# Designing a nanobody against Mrt4

The target is fungal Mrt4, a factor that helps assemble the large ribosomal subunit. The site is a patch made mostly of strands and loops, with a mix of charged, aromatic and aliphatic side chains.

Target sequence: MPRAKRAQVVSLTKVKSKGRDGRKQTMEAIREAIDTYDHVWVFSVHNMRNQYLKQVRNEFRTSRFFFGANRVMAKALGNTAEDEVAENIHKVSEKLVGDVGLLFTNQSVEETQKWFDQFTKDDYARAGTVATYRVVITAGEVLRGYTKEPFPNNMEPQLRQLGMPTMLRQGKITIDYDYVICEEGDKLTPQQAHLLKHFWEKMAVFKIKLLACYHKSSGELVGYAEESNDETNGESNDELGDEDGDESME

Starting nanobody sequence: QVQLVESGGGLVQAGGSLRLSCAASGFEFFLYPMAWFRRAPGKEREFVAYISQSGSSTEYTDSVKGRFTISRDHAKNTVSLQMNSLRPEDTAVYYCAKKKYSGGDDYDYWGQGTRVTVSA

Backbone model:
């Protein structure tokens, strides 16, 4: 990326596995960002959505984001006190576990925290994700939303194809018994995810959580009190990884 | 263990305002929609207001639309209900609730409630 860092939009999409030159360019970009910015944040992403990352990137377009490829990011910073590129920055590398990234910015800690606390987006859950609560459609006329709106009658076959035991009674879509779309903890099938969308149930939440901030001026890493999600999600970044431990073949 | 703690109730004259707060703990707050319900003396508990996980969607029972505003604060794990232009019929115990499932009135966790009395 020969000239991207100040004048051009830098993609926030997850870094795909690259050859040796692409990893080298990423490491060089991180090292340039260390020189440019005073604050280095470690953040995690809940329910990744590229459209919402684009909004984050547009808001922080004078800053630099790196997401994915934890081993490459850690190498760029240094993994030990002996290899680190700035005072104590190896402590940032120690936090690069799971589905995390780095934000380099000169914005104040307070303003950065405020913005990310407010930037939260509801969305529909995708198949393969875990349902966060039970969703039940009660017996009788099939209604959606908290305002209890009916479906158009021509939707009955779609609901039936997705597994609901619907029928038309007196021109209304009905079910005879309560129907459970999903239980809390279910790994959602494509059919379940599709039903949640038809019922306007936005179960997924996109959120970027700020885990820690490194201050270049002092070498201090300040952790925040929220529990990290990375203890259960460590494998989500390793598909981008270095294929093996030798830099020459990555 | 989920806990919901309401506060901010009290005695107020008709036309006045109160702000209720609900402190939430014991679960990942931003993952769940939240609601306010109320129970007037001698009546069944009724829905008042709903807020989505992000706060981008809200819904209100007809009798409070335009007077009440639900909001949430992800940094403090709180849900609030701003109640303006209060009327004697708003007198009730107000409960904060964590969403249990769609399609019903049932919520799986409730607070202890905070009493609001609106005098004529």
């Amino acid at each position: 990326m020969p000239r991207a860092k100040r004048a051009q939009v830098v993609s926030l999409t997850k870094v795909k596995s690259k050859g040796r030159d692409g990893r080298k360019q990423t490491m060089e970009a991180i090292r340039e960002a260390i020189d440019t910015y005073d604050h280095v944040w470690v953040f995690s992403v809940h329910n990744m959505r590229n459209q919402y990352l684009k909004q984050v990137r547009n808001e922080f377009r004078t800053s630099r984001f790196f997401f994915g490829a934890n081993r490459v990011m850690a190498k760029a910073l240094g993994n030990t006190a002996e290899d680190e590129v700035a005072e104590n920055i190896h402590k940032v590398s120690e936090k690069l576990v799971g589905d995390v990234g780095l934000l380099f910015t000169n914005q104040s800690v307070e303003e950065t925290q405020k913005w990310f606390d407010q930037f939260t987006k509801d969305d529909y859950a995708r198949a393969g994700t875990v349902a966060t609560y039970r969703v039940v459609i009660t017996a009788g006329e099939v209604l959606r939303g908290y305002t209890k709106e009916p479906f158009p009658n021509n939707m009955e076959p779609q609901l039936r194809q997705l597994g609901m035991p619907t029928m038309l009674r007196q021109g209304k879509i009905t079910i005879d018994y309560d129907y459970v779309i999903c239980e809390e903890g279910d790994k959602l099938t494509p059919q379940q995810a599709h039903l949640l969308k038809h019922f306007w149930e936005k179960m997924a939440v996109f959120k970027i959580k700020l885990l820690a901030c490194y201050h270049k001026s002092s070498g201090e890493l300040v952790g925040y009190a929220e529990e990290s999600n990375d203890e259960t999600n460590g494998e989500s970044n390793d598909e981008l990884g270095d294929e093996d431990g030798d830099e020459s073949m990555e | 263990q989920v806990q919901l703690v309401e506060s901010g109730g009290g005695l107020v004259q008709a036309g006045g305002s109160l702000r209720l707060s609900c402190a939430a703990s014991g679960f990942e707050f931003f993952l769940y929609p939240m609601a306010w319900f109320r129970r007037a003396p001698g009546k069944e508990r009724e829905f008042v207001a709903y807020i989505s996980q992000s706060g981008s969607s809200t819904e209100y029972t007809d009798s409070v639309k335009g007077r009440f505003t639900i909001s949430r604060d992800h940094a403090k794990n709180t849900v609030s209900l701003q109640m303006n232009s209060l009327r004697p019929e708003d007198t009730a115990v107000y409960y904060c609730a964590k969403k249990k499932y769609s399609g019903g009135d049932d919520y799986d966790y409730w607070g202890q409630g905070t009493r609001v009395t609106v005098s004529a």

All structures and binding outcomes here come from computation, and none has been measured. Numbering runs sequentially along each chain, without an antibody scheme.

At the start, binder Phe30 in CDR1 rests against target His46, Val205, Lys207 and Lys209. In CDR2, binder Ser52, Ser54 and Ser56 hydrogen bond to target Asp122. In CDR3, binder Tyr101 lies against target Arg134 and Val136.

Each candidate is made from and compared with the reference, the best design so far.

## Candidate 1: G103Q

What does G103Q do in CDR3?

Prediction: The modelled interaction gets stronger. Binder Gly103 only grazes target Val136, Thr138 and Lys148, whereas glutamine rests against target Ile137. Binder Tyr107 also gains contact with target Tyr146. The side chain plausibly fills space that glycine leaves empty. G103Q is carried forward.

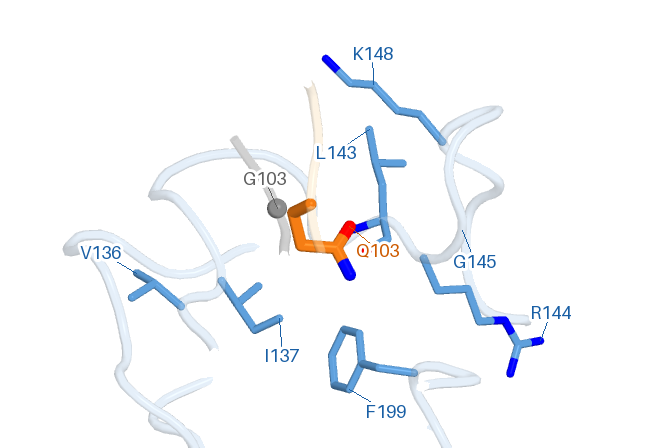
G103Q near target Val136, Ile137 and Lys148, with the old side chain gray, the new one orange and target residues blue. Here and below, any dashes link polar atoms that lie close in one sampled model; a bond that most other predictions lack is treated as absent in the text.

## Candidate 2: F29L and Q103Y

How does F29L in CDR1 fare with Q103Y in CDR3?

Prediction: Computed binding goes down sharply. In the reference, binder Gln103 meets target Ile137, while binder Phe29 has no consistent target contact. The candidate cannot be placed reliably, so its contacts are unknown. Tyrosine may be too bulky, or Phe29 may support its own loop. Neither substitution is kept.

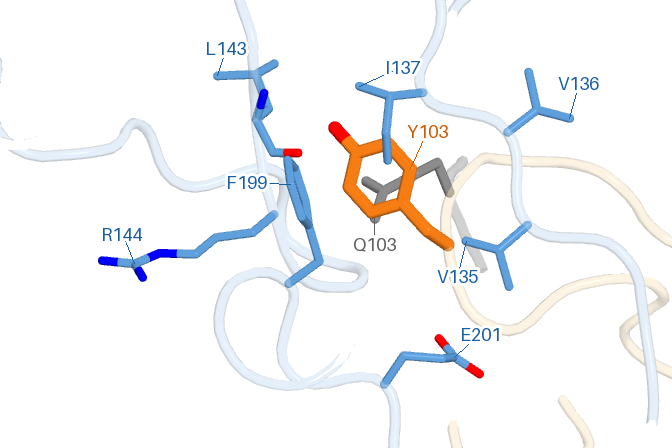
Q103Y overlaid on the reference pose, near target Val136, Ile137 and Phe199.

## Candidate 3: S57E and G104K

What follows from adding charges with S57E in CDR2 and G104K in CDR3?

Prediction: Predicted affinity is higher. Binder Ser57 has no regular partner, but glutamate forms a salt bridge with target Lys202. Binder Gly104 only brushes target Tyr146, but lysine lies along target Thr138 and pairs with Asp178. Matching opposite charges probably outweighs some packing lost elsewhere, though neither substitution is tested alone. Both enter the reference.

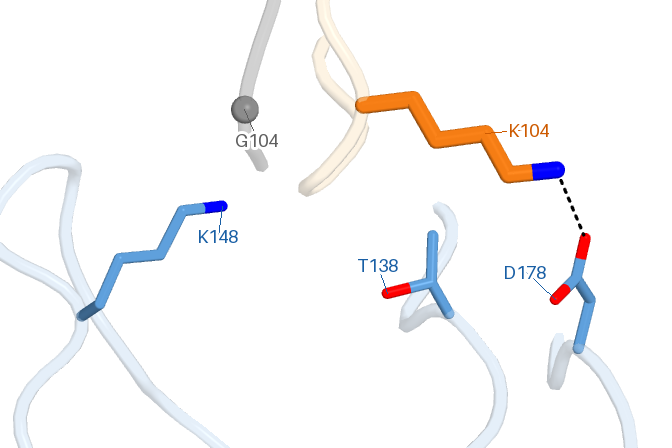
G104K with target Thr138, Lys148 and Asp178.

## Candidate 4: K100R

Does K100R, exchanging one positive CDR3 residue for another, matter?

Prediction: The candidate scores about level with the reference. Binder Lys100 lies against target Arg134, while arginine only skims Tyr133 and Arg134. The pose shifts and binder Tyr107 picks up target Tyr146, perhaps compensating. Lys100 stays.

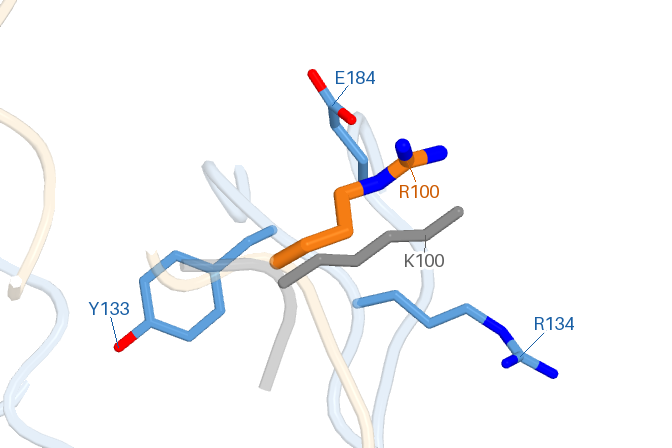
K100R with target Tyr133, Arg134 and Glu184.

## Candidate 5: F30L and Y101F

What comes of F30L in CDR1 together with Y101F in CDR3?

Prediction: The pair is computed to be strongly unfavorable. Binder Leu30 keeps target Val205 and Lys207 and adds Thr120, but loses His46 and Lys209. The salt bridge from binder Glu28 to target Lys209 also disappears.

Binder Tyr101 touches target Val135 and shares a backbone hydrogen bond with Val136; phenylalanine contacts Arg134 and Val136 without that bond. Leucine may cover the strand surface less well than a ring, but either substitution could be responsible. Both are dropped.

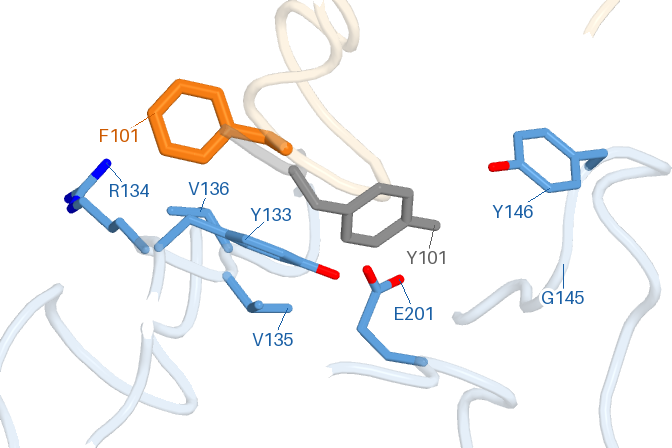
Y101F with target Arg134, Val135 and Val136.

## Candidate 6: K99Y and K100E

What happens when K99Y and K100E replace neighboring CDR3 lysines?

Prediction: Computed binding is about unchanged. Binder Lys99 contacts target Tyr133, hydrogen bonds to Tyr146 and forms a salt bridge with Glu201. Tyrosine packs against the same residues and hydrogen bonds to Glu201. Binder Glu100 loses the lysine's contact with target Arg134. New packing may offset the losses, and the reference stands.

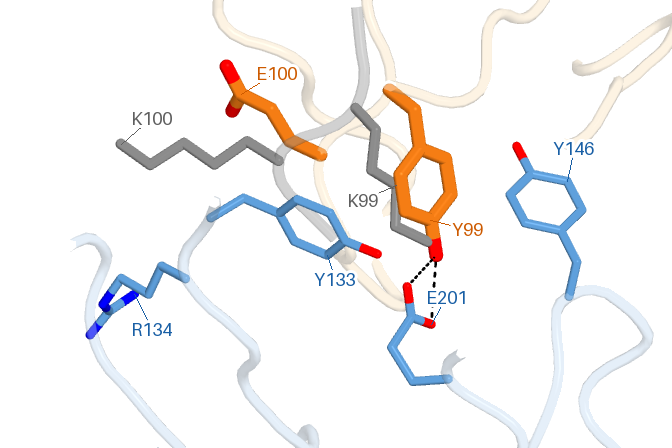
K99Y and K100E with target Tyr133, Arg134, Tyr146 and Glu201.

## Candidate 7: K100I and Y101S

How does the design respond to K100I and Y101S in CDR3?

Prediction: It scores above the reference. Binder Ile100 has only a glancing contact with target Arg134, where lysine packs. Binder Ser101 gives up the tyrosine's contact with target Val135 and backbone bond to Val136, and binder Lys104 leaves target Thr138. These losses do not explain the gain. Both substitutions are carried forward.

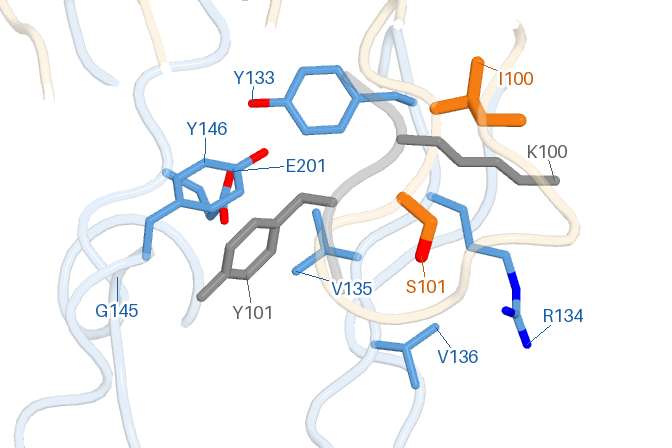
Y101S and K100I with target Tyr133, Arg134, Val135 and Val136.

## Candidate 8: S54T and S101Y

What is the effect of S54T in CDR2 with S101Y in CDR3?

Prediction: The modelled interaction gets much weaker. Binder Thr54 keeps the serine's contacts with target Thr120, Lys121 and Asp122 and adds packing against Asp122, which binder Gln53 loses. Binder Tyr101, like the serine, hardly reaches target Arg134 and Val136. Such small differences leave the large drop unexplained. Neither substitution is kept.

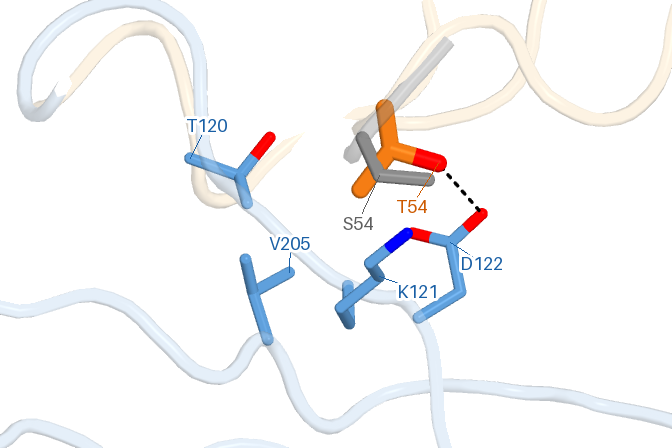
S54T with target Thr120, Lys121 and Asp122.

## Candidate 9: S54D and S101T

What do S54D and S101T do at those same positions?

Prediction: Predicted affinity holds about steady. Binder Asp54 stays against target Thr120 and Lys121 and hydrogen bonds to the backbone of Asp122, but brings like charges together. Binder Ser56 loses its bond to that target aspartate, and binder Thr101 lacks even the serine's faint contacts. Gains and costs may cancel. The reference is retained.

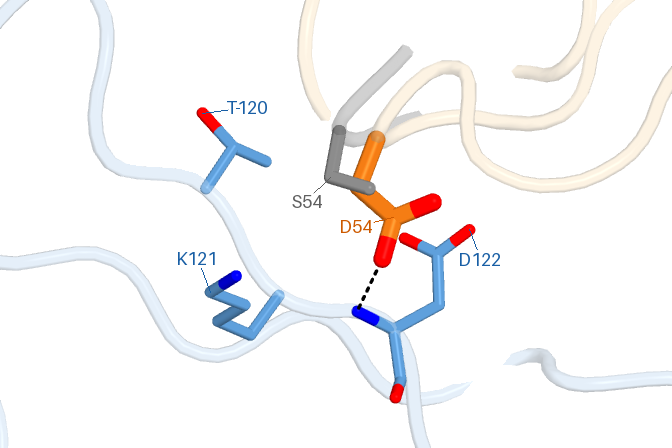
S54D with target Thr120, Lys121 and Asp122.

## Candidate 10: P33I and S102D

Where do P33I in CDR1 and S102D in CDR3 leave the design?

Prediction: The pair is computed to be roughly neutral. Binder Ile33 meets target Tyr133, as proline does. Binder Ser102 just brushes target Glu201; in a shifted pose, aspartate contacts Val135 and bonds to the backbones of Arg134 and Val136. Repulsion from Glu201, and binder Gln103 leaving target Ile137, may cancel that benefit. Neither substitution is adopted.

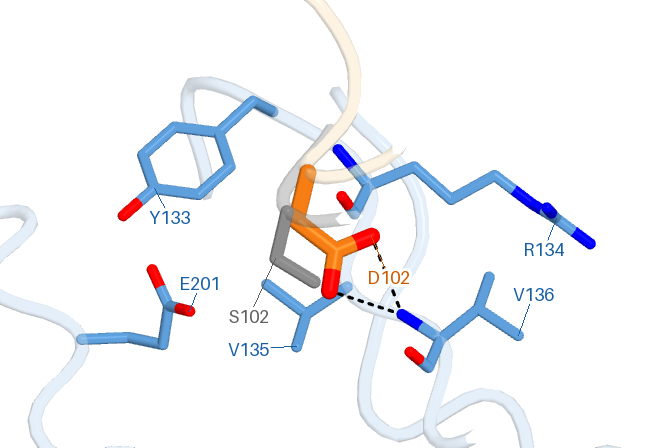
S102D with target Arg134, Val135, Val136 and Glu201.

## Candidate 11: I100R and D108G

What results from I100R and D108G in CDR3?

Prediction: Computed binding goes up. Binder Ile100 only skims target Tyr133 and Arg134, whereas Arg100 makes a backbone-to-backbone hydrogen bond with Arg134. Binder position 108 has no lasting target contact before or after. The pose shifts and some packing goes, including binder Tyr50 against target Tyr146.

Since the new bond uses the backbone and K100R alone is neutral in an earlier setting, loop shape may matter more than the arginine side chain. Both substitutions enter the reference.

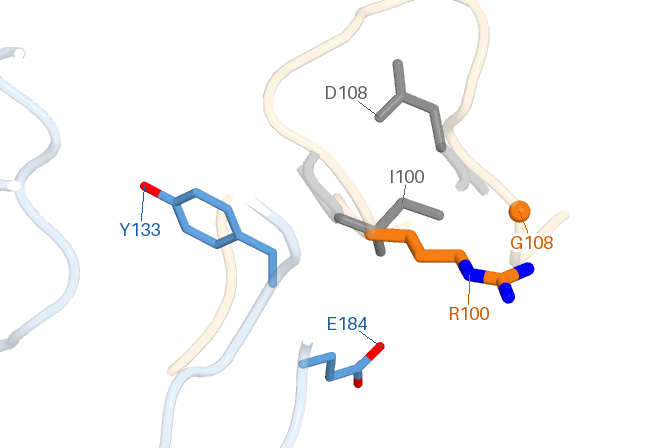
I100R and D108G with target Tyr133 and Glu184.

## Candidate 12: F30Y

What does the added hydroxyl of F30Y do in CDR1?

Prediction: The modelled interaction is about as strong as before. Binder Tyr30 retains target Val205, Lys207 and Lys209 but loses His46, and binder Gln103 leaves target Val136. Either ring seems able to cover the valine and the lysines' hydrocarbon stems. Phe30 stays.

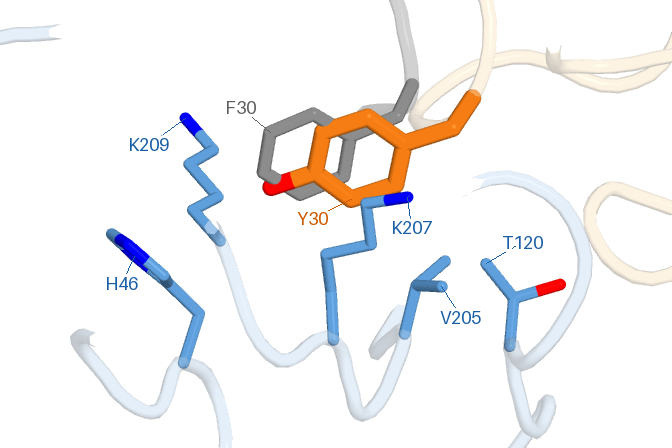
F30Y with target His46, Val205, Lys207 and Lys209.

## Candidate 13: E59F and S101E

How do E59F in CDR2 and S101E in CDR3 compare with the reference?

Prediction: They score about the same. Binder Phe59 rests on target Tyr146, as glutamate does. Binder Glu101 turns the serine's marginal contacts into packing against target Val136 and a salt bridge with Arg134. However, binder Lys99 loses its salt bridge to target Glu201, and binder Ser102 its bond to target Val136, suggesting an even trade. The reference stands.

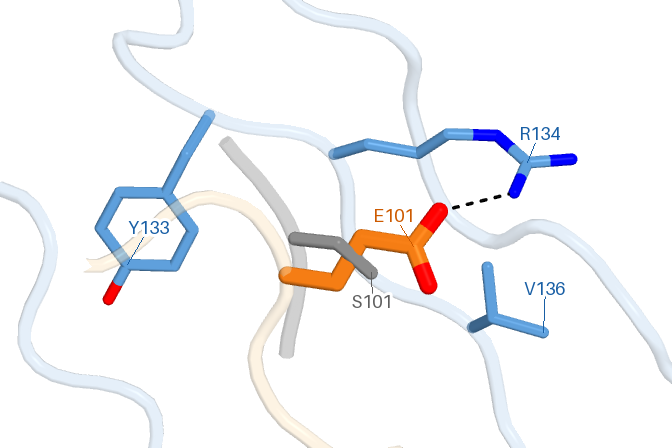
S101E with target Tyr133, Arg134 and Val136.

## Candidate 14: Y32N and S54K

What happens with Y32N in CDR1 and S54K in CDR2?

Prediction: Predicted affinity is far lower. In the reference, binder Tyr32 touches target Thr132, and binder Ser54 hydrogen bonds to target Asp122. No dependable pose emerges to show the new contacts. Lysine may be too long here despite its complementary charge, or losing the ring may be costly. Both substitutions are dropped.

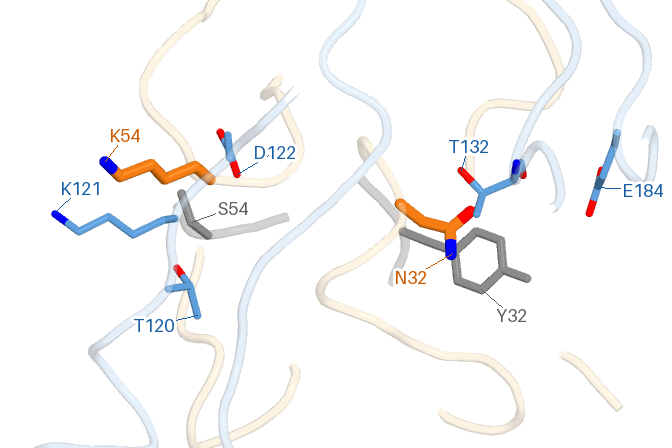
S54K and Y32N with target Thr120, Lys121, Asp122 and Thr132.

## The resulting design

Candidate 11 is the overall best and scores far above the start. It carries S57E, K100R, Y101S, G103Q, G104K and D108G, and its interface is predicted with confidence.

Final sequence: QVQLVESGGGLVQAGGSLRLSCAASGFEFFLYPMAWFRRAPGKEREFVAYISQSGSETEYTDSVKGRFTISRDHAKNTVSLQMNSLRPEDTAVYYCAKKRSSQKDDYGYWGQGTRVTVSA

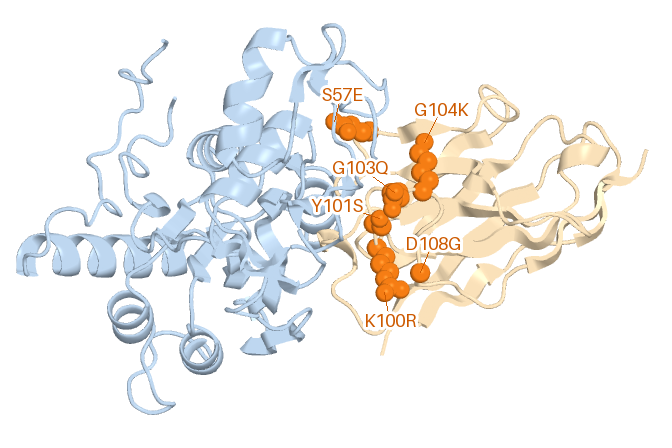
The whole final complex, with the target pale blue, the binder pale orange and side chains that differ from the start as orange spheres.

## What this target wants from a binder

In CDR1, the predictions favor an aromatic ring at binder position 30, over target Val205, Lys207 and Lys209, with binder Glu28 pairing with that last lysine. In CDR2, they favor small hydrogen-bonding residues at 52, 54 and 56 around target Asp122. An acid at binder 57, facing target Lys202, is favored together with lysine at binder 104, although the latter's salt bridge is absent from the final model.

In CDR3, the favored design pairs binder Lys98 and Lys99 with target Glu184 and Glu201, respectively. Binder Arg100 and Ser102 hydrogen bond to the target backbone between Arg134 and Val136, and glutamine is preferred to glycine at binder 103.

The predictions argue against F29L with Q103Y, F30L with Y101F, S54T with S101Y, and Y32N with S54K, without singling out either member of a pair. They also show no net gain where an added acid sits close to target Asp122 or Glu201, or where new contacts displace existing ones.